# A nanobody against a dinitrogenase iron-molybdenum cofactor biosynthesis protein

A valine on a β-strand sits at the heart of this site, where all three CDRs of the starting nanobody converge on it. The target is a dinitrogenase iron-molybdenum cofactor biosynthesis protein from Thermodesulfobacteriota, possibly a single domain of it. All structures and binding effects described here are predictions, not measurements.

Target sequence: MATGPDAADPGIAHFPTPRRYTMRIAIASTDGKSVNEHFGRTLQFWIYDLGPDGVRFVAARPVTPLSTGDPHHPFDEGRFAGIAEAIEDCRRVYCARIGDRPAAELAARGIEVVVQPGPLPAAP

Starting nanobody: QVQLVESGGGLVQAGGSLRLACIASGRTSDIFATAWFRQAPGKEREFVAAILESIGYPYYGESVKGRFTISRDNAKNTVYLQMNRLKPEDTAVYFCAASTNGNLSVRLPEEYDFWGQGTQVTVSS

Here is the predicted structure of the unmutated complex.
Amino acid sequence: MATGPDAADPGIAHFPTPRRYTMRIAIASTDGKSVNEHFGRTLQFWIYDLGPDGVRFVAARPVTPLSTGDPHHPFDEGRFAGIAEAIEDCRRVYCARIGDRPAAELAARGIEVVVQPGPLPAAP
Amino acid sequence: QVQLVESGGGLVQAGGSLRLACIASGRTSDIFATAWFRQAPGKEREFVAAILESIGYPYYGESVKGRFTISRDNAKNTVYLQMNRLKPEDTAVYFCAASTNGNLSVRLPEEYDFWGQGTQVTVSS
């Protein structure tokens, strides 16, 4: 409710304002609650807005994974571009692991990468 | 269904330190945020700190910022509150609380569905 009616707030500083969000983040995750996927293998990024007083879920954004499972697969610039577009509005990406090349490409775009090591999802 | 148990409370001299632990059990993978609130006799419940579990993003109440640190240990399903430079004004029952909702106002107690029983912290002058 970015412009909701309970915020009958015309932008005047003396009135209550809606919750503010100052940073959009992406999480490589199977469930949107844990950082449990490799950047290049996640099927989606879970997008949240973080603010000084709260957090809100924005969307789950599907992607074609960067990694194809082929050990000889070169860096796929087209797949990376699709992923980068999916998270272009994010200042920070959280993932369980990331390769050096994708990390460098995100940094070049001003996206901070945070690696949160932890258990990976169980294989099917 | 999440159960929370606090530990680490006690009596400490002003200027001292304590570390509280909030140990979660049950469906702990459902927890999105964990918080500490406190309540002194005759006062309203006060927000102390919160952490967004998976990403480790912390929030602090103004009265504790710079003195308290919230952190997590995923291997133990435990959230810690390190309390340094304690003052008599920090005397209260400290409660751990958890939310499974990824859309919350972290400072509001009504946003949290699971609560511990509380642990007493007493800071003597």

Numbering is sequential along each chain, with no antibody scheme. The central valine is target V55. Binder CDR3 pairs with the backbone around it, CDR2 lies against a neighbouring hydrophobic patch, and CDR1 also reaches target K33. Each round mutates the template, meaning the best design so far, and is compared with it.

## Round 1: L104->D

Consider L104->D in CDR3. Relative to the template, predicted affinity is sharply lowered. Binder L104 rests against target V55, pairs with its backbone, and makes a backbone hydrogen bond to target R19. The variant has no reliable pose, plausibly because a carboxylate is costly to desolvate beside a valine.

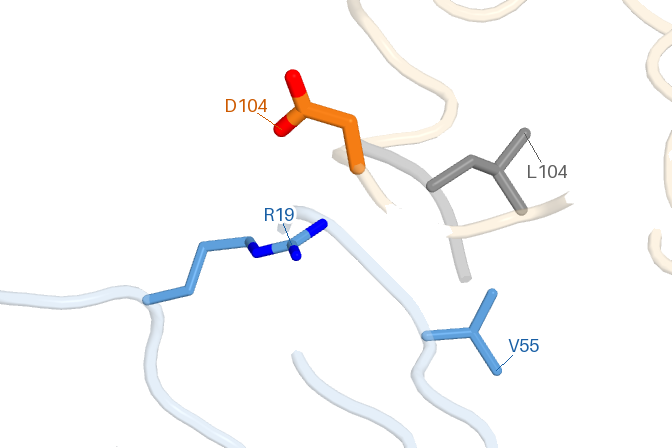
L104->D near target R19 and V55, overlaid on the template's pose, with the old side chain gray, the new one orange and target residues blue. In every panel, a dashed line is a polar contact in that particular model; the text counts only contacts that most of the models share.

## Round 2: G102->D

Following G102->D in CDR3, modelled binding is greatly reduced. Binder G102 makes a main-chain hydrogen bond with the backbone of target F57, whereas the aspartate variant cannot be placed with confidence. This close approach may leave no room for a side chain, or may need a conformation that glycine adopts most easily.

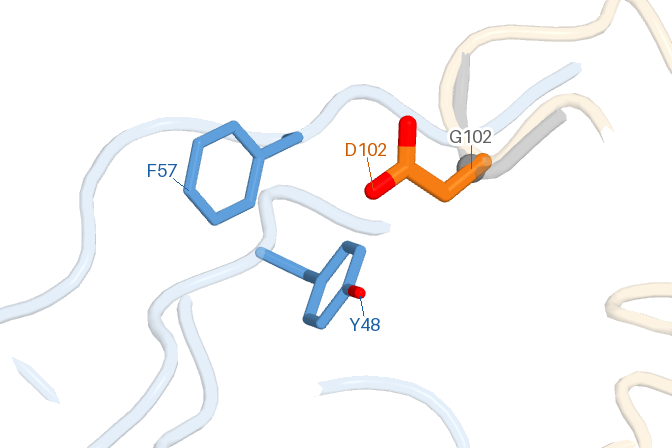
G102->D near target Y48 and F57, overlaid on the template's pose.

## Round 3: I55->D

One would expect the I55->D variant to bind far more weakly than the template. In CDR2, binder I55 nestles among target I25, I27, L50 and Y94, while its backbone bonds to target Q116. No dependable complex emerges with aspartate, which would probably bury a charge in this nonpolar patch.

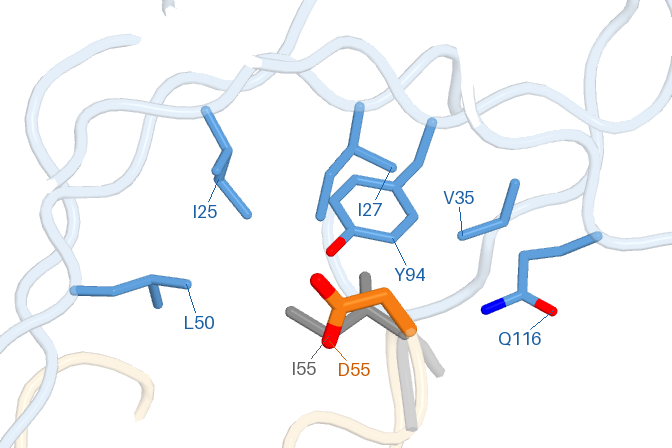
I55->D among target I25, I27, L50 and Y94, overlaid on the template's pose.

## Round 4: D30->E and N103->S

The binder is changed by D30->E in CDR1 and N103->S in CDR3, and predicted binding improves. Binder E30 keeps the backbone hydrogen bond to target K33 and adds a salt bridge, presumably through its longer reach. Binder S103 trades the asparagine's packing against target R56 for a hydrogen bond to the target F57 backbone. Either could account for the gain, and both enter the template.

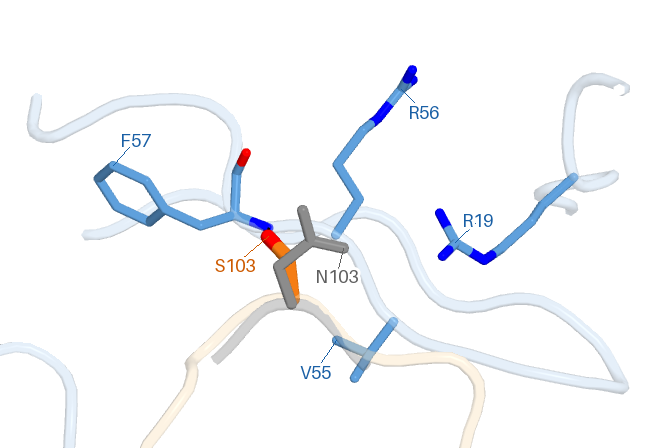
N103->S beside target R19, V55, R56 and F57.

## Round 5: Y59->F and L104->F

With Y59->F in CDR2 and L104->F, predicted affinity is lowered. Binder F59 still leans on target P52 but, lacking the hydroxyl, loses the hydrogen bonds to the target G51 and G54 backbone. Binder F104 retains the leucine's contacts with target V55. Elsewhere, contacts around target K33 rearrange, breaking the E30 salt bridge, and binder I55 leaves target I25. The missing hydroxyl is a plausible cause, though it is not tested alone.

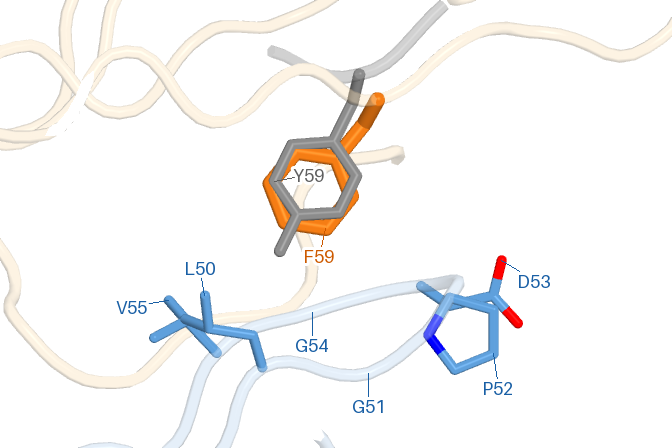
Y59->F beside target G51, P52 and G54.

## Round 6: S54->A

Following S54->A in CDR2, modelled binding is enhanced. In the template, binder S54 lies against target K33 without a hydrogen bond. Alanine keeps that contact and also touches target S34. A methyl group probably suits this spot better than an unpaired hydroxyl. A54 joins E30 and S103 in the template.

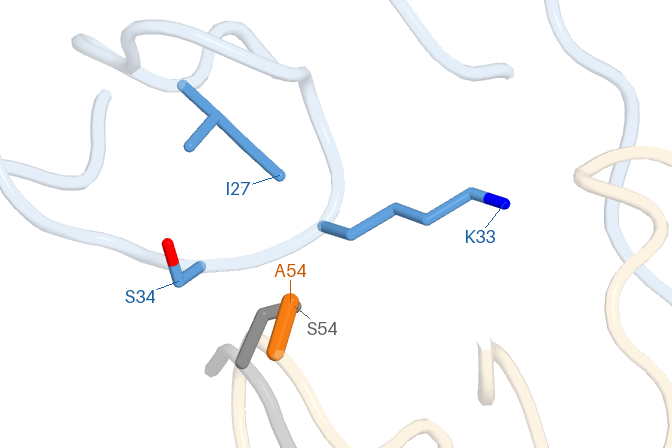
S54->A near target I27, K33 and S34.

## Round 7: G102->R and R107->Y

The variant with G102->R and R107->Y, both in CDR3, is expected to bind much more weakly. In the template, binder G102 pairs with target F57, and binder R107 forms a salt bridge with target D53 and bonds to the target P52 backbone. The variant yields no trustworthy pose. Crowding at the glycine position and loss of the positive charge could both contribute.

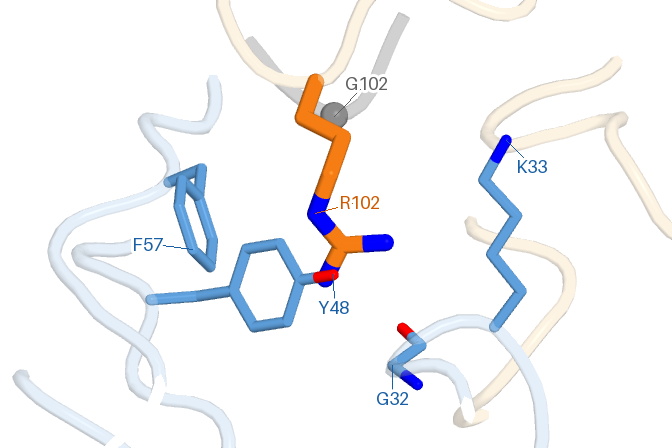
G102->R near target K33, Y48 and F57, overlaid on the template's pose.

## Round 8: F32->W and I55->M

F32->W in CDR1 and I55->M together bring a large predicted impairment. Binder W32 keeps target Y48 but exchanges target V55 for K33. Binder M55 still touches target I25 and I27, gives up Y94 and Q116, and reaches Y48, L50 and L120. Both it and binder G56 pair with the target L120 backbone. Meanwhile, binder E30 and T100 lose their bonds to target K33, so the new contacts seem to come at the expense of established ones.

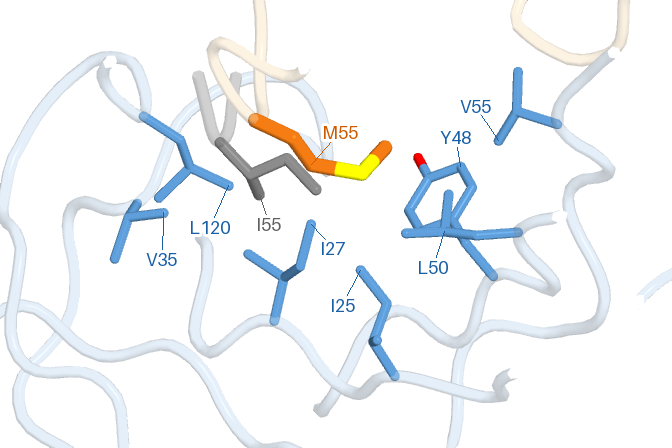
I55->M among target I25, I27, Y48, L50 and L120.

## Round 9: Y57->V and T100->Q

Consider Y57->V in CDR2 with T100->Q in CDR3. Computed affinity falls below the template's. Binder Y57 covers target L50, while the smaller valine only grazes target L50 and Y94, although binder I55 picks up contact with L50. Binder Q100 preserves the backbone bond to target K33. Reduced coverage of the hydrophobic patch is the likelier explanation, but the two mutations are not separated.

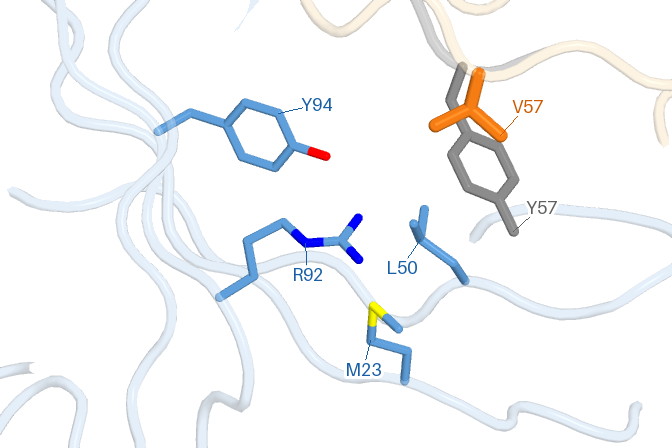
Y57->V near target M23, L50 and Y94.

## Round 10: L52->F and Y59->I

After L52->F and Y59->I, both in CDR2, modelled binding is strongly reduced. Binder F52 extends the leucine's contact with target V55 to Y48 and L50. Binder I59 touches target P52 and G54 but cannot supply the tyrosine's hydrogen bonds. Binder L104 stops packing against target V55, and the E30 salt bridge and T100 bond to target K33 disappear. The added ring may be displacing its neighbours.

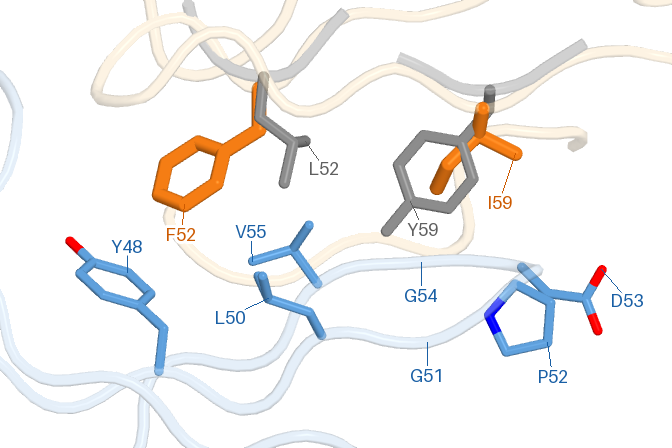
Y59->I and L52->F around target Y48, L50, P52, G54 and V55.

## Round 11: Y59->E and G102->W

One would expect Y59->E with G102->W to bind much less tightly. The template's contacts from binder Y59 to target G51, P52 and G54, and from binder G102 to target F57, give way to an uncertain pose. This fits a need for glycine at 102, although the glutamate may also be responsible.

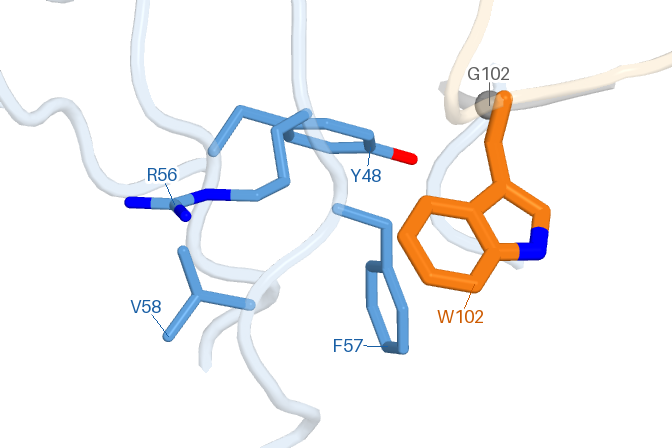
G102->W near target Y48, R56 and F57, overlaid on the template's pose.

## Round 12: Y59->E and T100->Q

The binder is changed by Y59->E and T100->Q, and a large predicted loss follows. Binder E59 touches target P52 but makes neither of the tyrosine's bonds to target G51 and G54. A carboxylate cannot donate hydrogen bonds as a hydroxyl does. Binder Q100 loses the backbone bond to target K33 and merely brushes it. That bond survives in round 9, so glutamine does not rule it out.

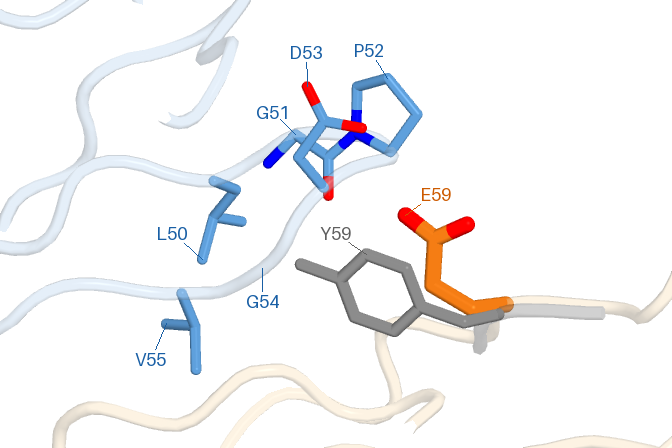
Y59->E beside target G51, P52 and G54.

## Round 13: F32->I and Y57->W

With F32->I and Y57->W, predicted affinity is lowered. Binder I32 leaves target Y48 and V55 and touches K33 instead. Binder W57 keeps target L50 and adds M23, and binder I55 also gains L50, but binder E30 and T100 lose their backbone bonds to target K33. The extra CDR2 packing apparently fails to offset these losses.

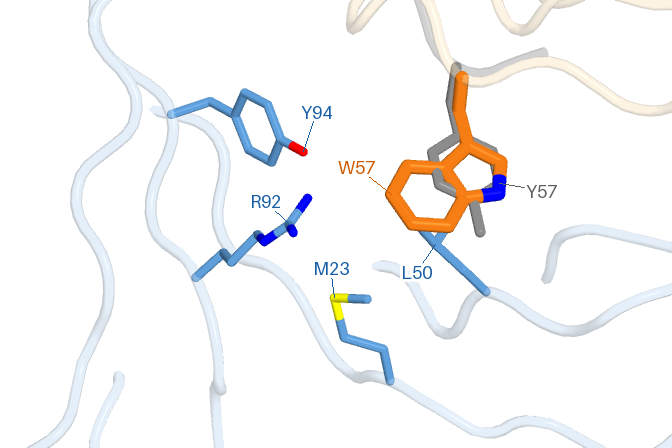
Y57->W near target M23, L50 and Y94.

## Round 14: I55->E

Following I55->E, modelled binding drops steeply. Binder I55 sits against target I25, I27 and Y94 in the template, but the glutamate variant finds no convincing pose. A longer side chain than aspartate does not seem to make a charge acceptable here.

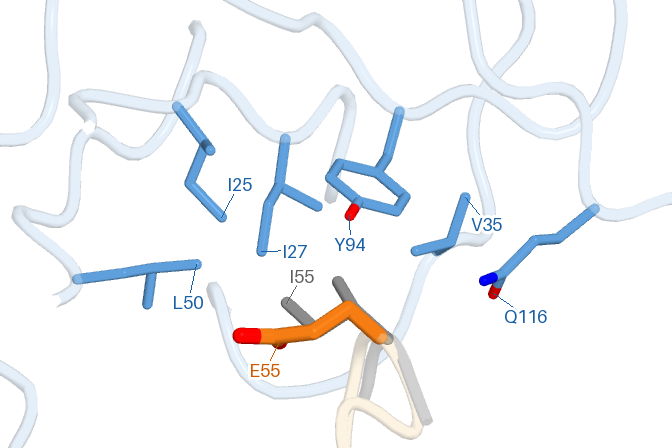
I55->E near target I25, I27 and Y94, overlaid on the template's pose.

## Round 15: F32->Y and R107->I

The F32->Y and R107->I variant is expected to bind far more weakly. Neither new residue holds a stable contact, so the packing on target Y48 and V55 and the bonds to target P52 and D53 all go. The binder shifts, also losing its backbone bonds to target K33 and the G102 pairing with target F57. Isoleucine cannot replace a salt bridge, and the added hydroxyl may fit poorly at 32, but their separate effects are unknown.

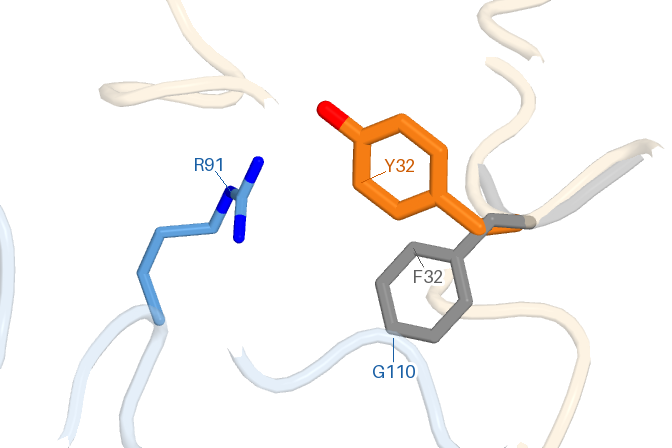
F32->Y near target R91 and G110, with the old binder overlaid on the new pose.

## Round 16: I55->L and S105->F

I55->L and the CDR3 mutation S105->F bring a severe predicted impairment. Binder L55 leaves the isoleucine's patch and touches target W46 and F57. Binder F105 replaces the serine's hydrogen bond to target R19 with packing on R56, and the E30 salt bridge breaks. The contacts do not reveal which mutation drives the rearrangement.

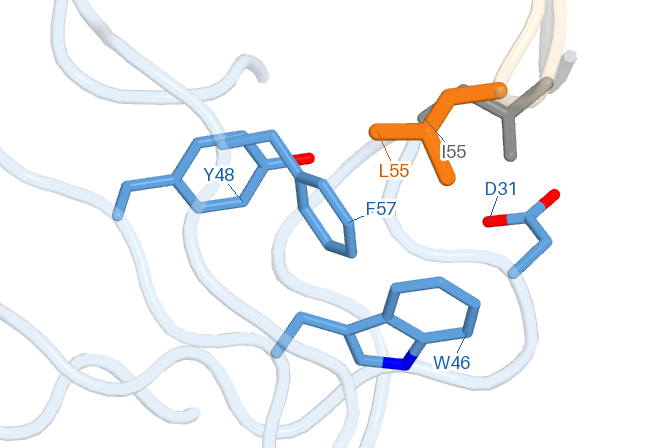
I55->L near target W46 and F57, with the old binder overlaid on the new pose.

## Round 17: I55->W and E111->Y

Consider I55->W with E111->Y in CDR3. Predicted affinity is greatly lowered, and no pose can be trusted. Binder E111 has no lasting target contact in the template, so suspicion falls on tryptophan being too bulky for the space at target I25, I27 and Y94. An indirect effect on CDR3 remains possible.

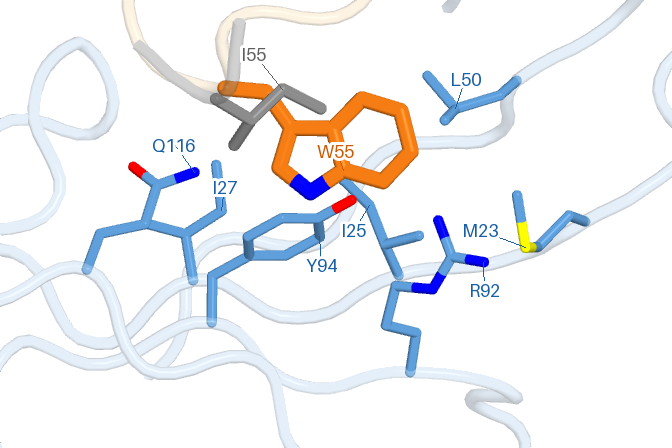
I55->W near target I25, I27 and Y94, overlaid on the template's pose.

## What the target wants from a binder

The best design is the round 6 template, carrying D30->E, S54->A and N103->S. It is predicted to bind far better than the start, with a confidently modelled interface in which binder framework residue R72 also bonds to target Q116.

Final nanobody: QVQLVESGGGLVQAGGSLRLACIASGRTSEIFATAWFRQAPGKEREFVAAILEAIGYPYYGESVKGRFTISRDNAKNTVYLQMNRLKPEDTAVYFCAASTNGSLSVRLPEEYDFWGQGTQVTVSS

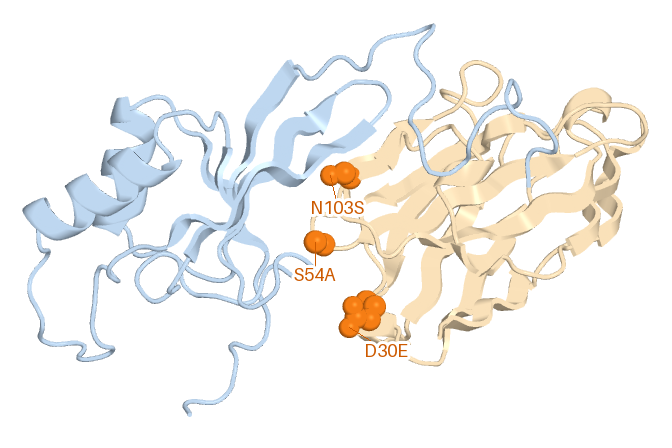
The final complex, with the target pale blue, the binder pale orange and side chains that differ from the start as orange spheres.

The predictions favor a CDR3 that pairs binder G102, L104 and V106 with the backbone of target F57, V55 and D53. That means keeping glycine at binder 102 and a nonpolar side chain at 104, with serine at 103 and 105 for hydrogen bonds and arginine at 107 to meet target D53.

On the hydrophobic surface, they favor isoleucine at binder 55 against target I25, I27 and Y94, binder F32 and L52 around target V55, and binder Y57 over target L50. At the edges, they favor tyrosine at binder 59 for its hydroxyl, a small nonpolar residue at 54, and glutamate at 30 to reach target K33. Many of these preferences rest on paired mutations and are tentative.

The clearest things to avoid are acidic side chains at binder 55, 102 and 104. Extra bulk also deserves caution, since new contacts often coincide with lost bonds to target K33 and weaker predicted binding.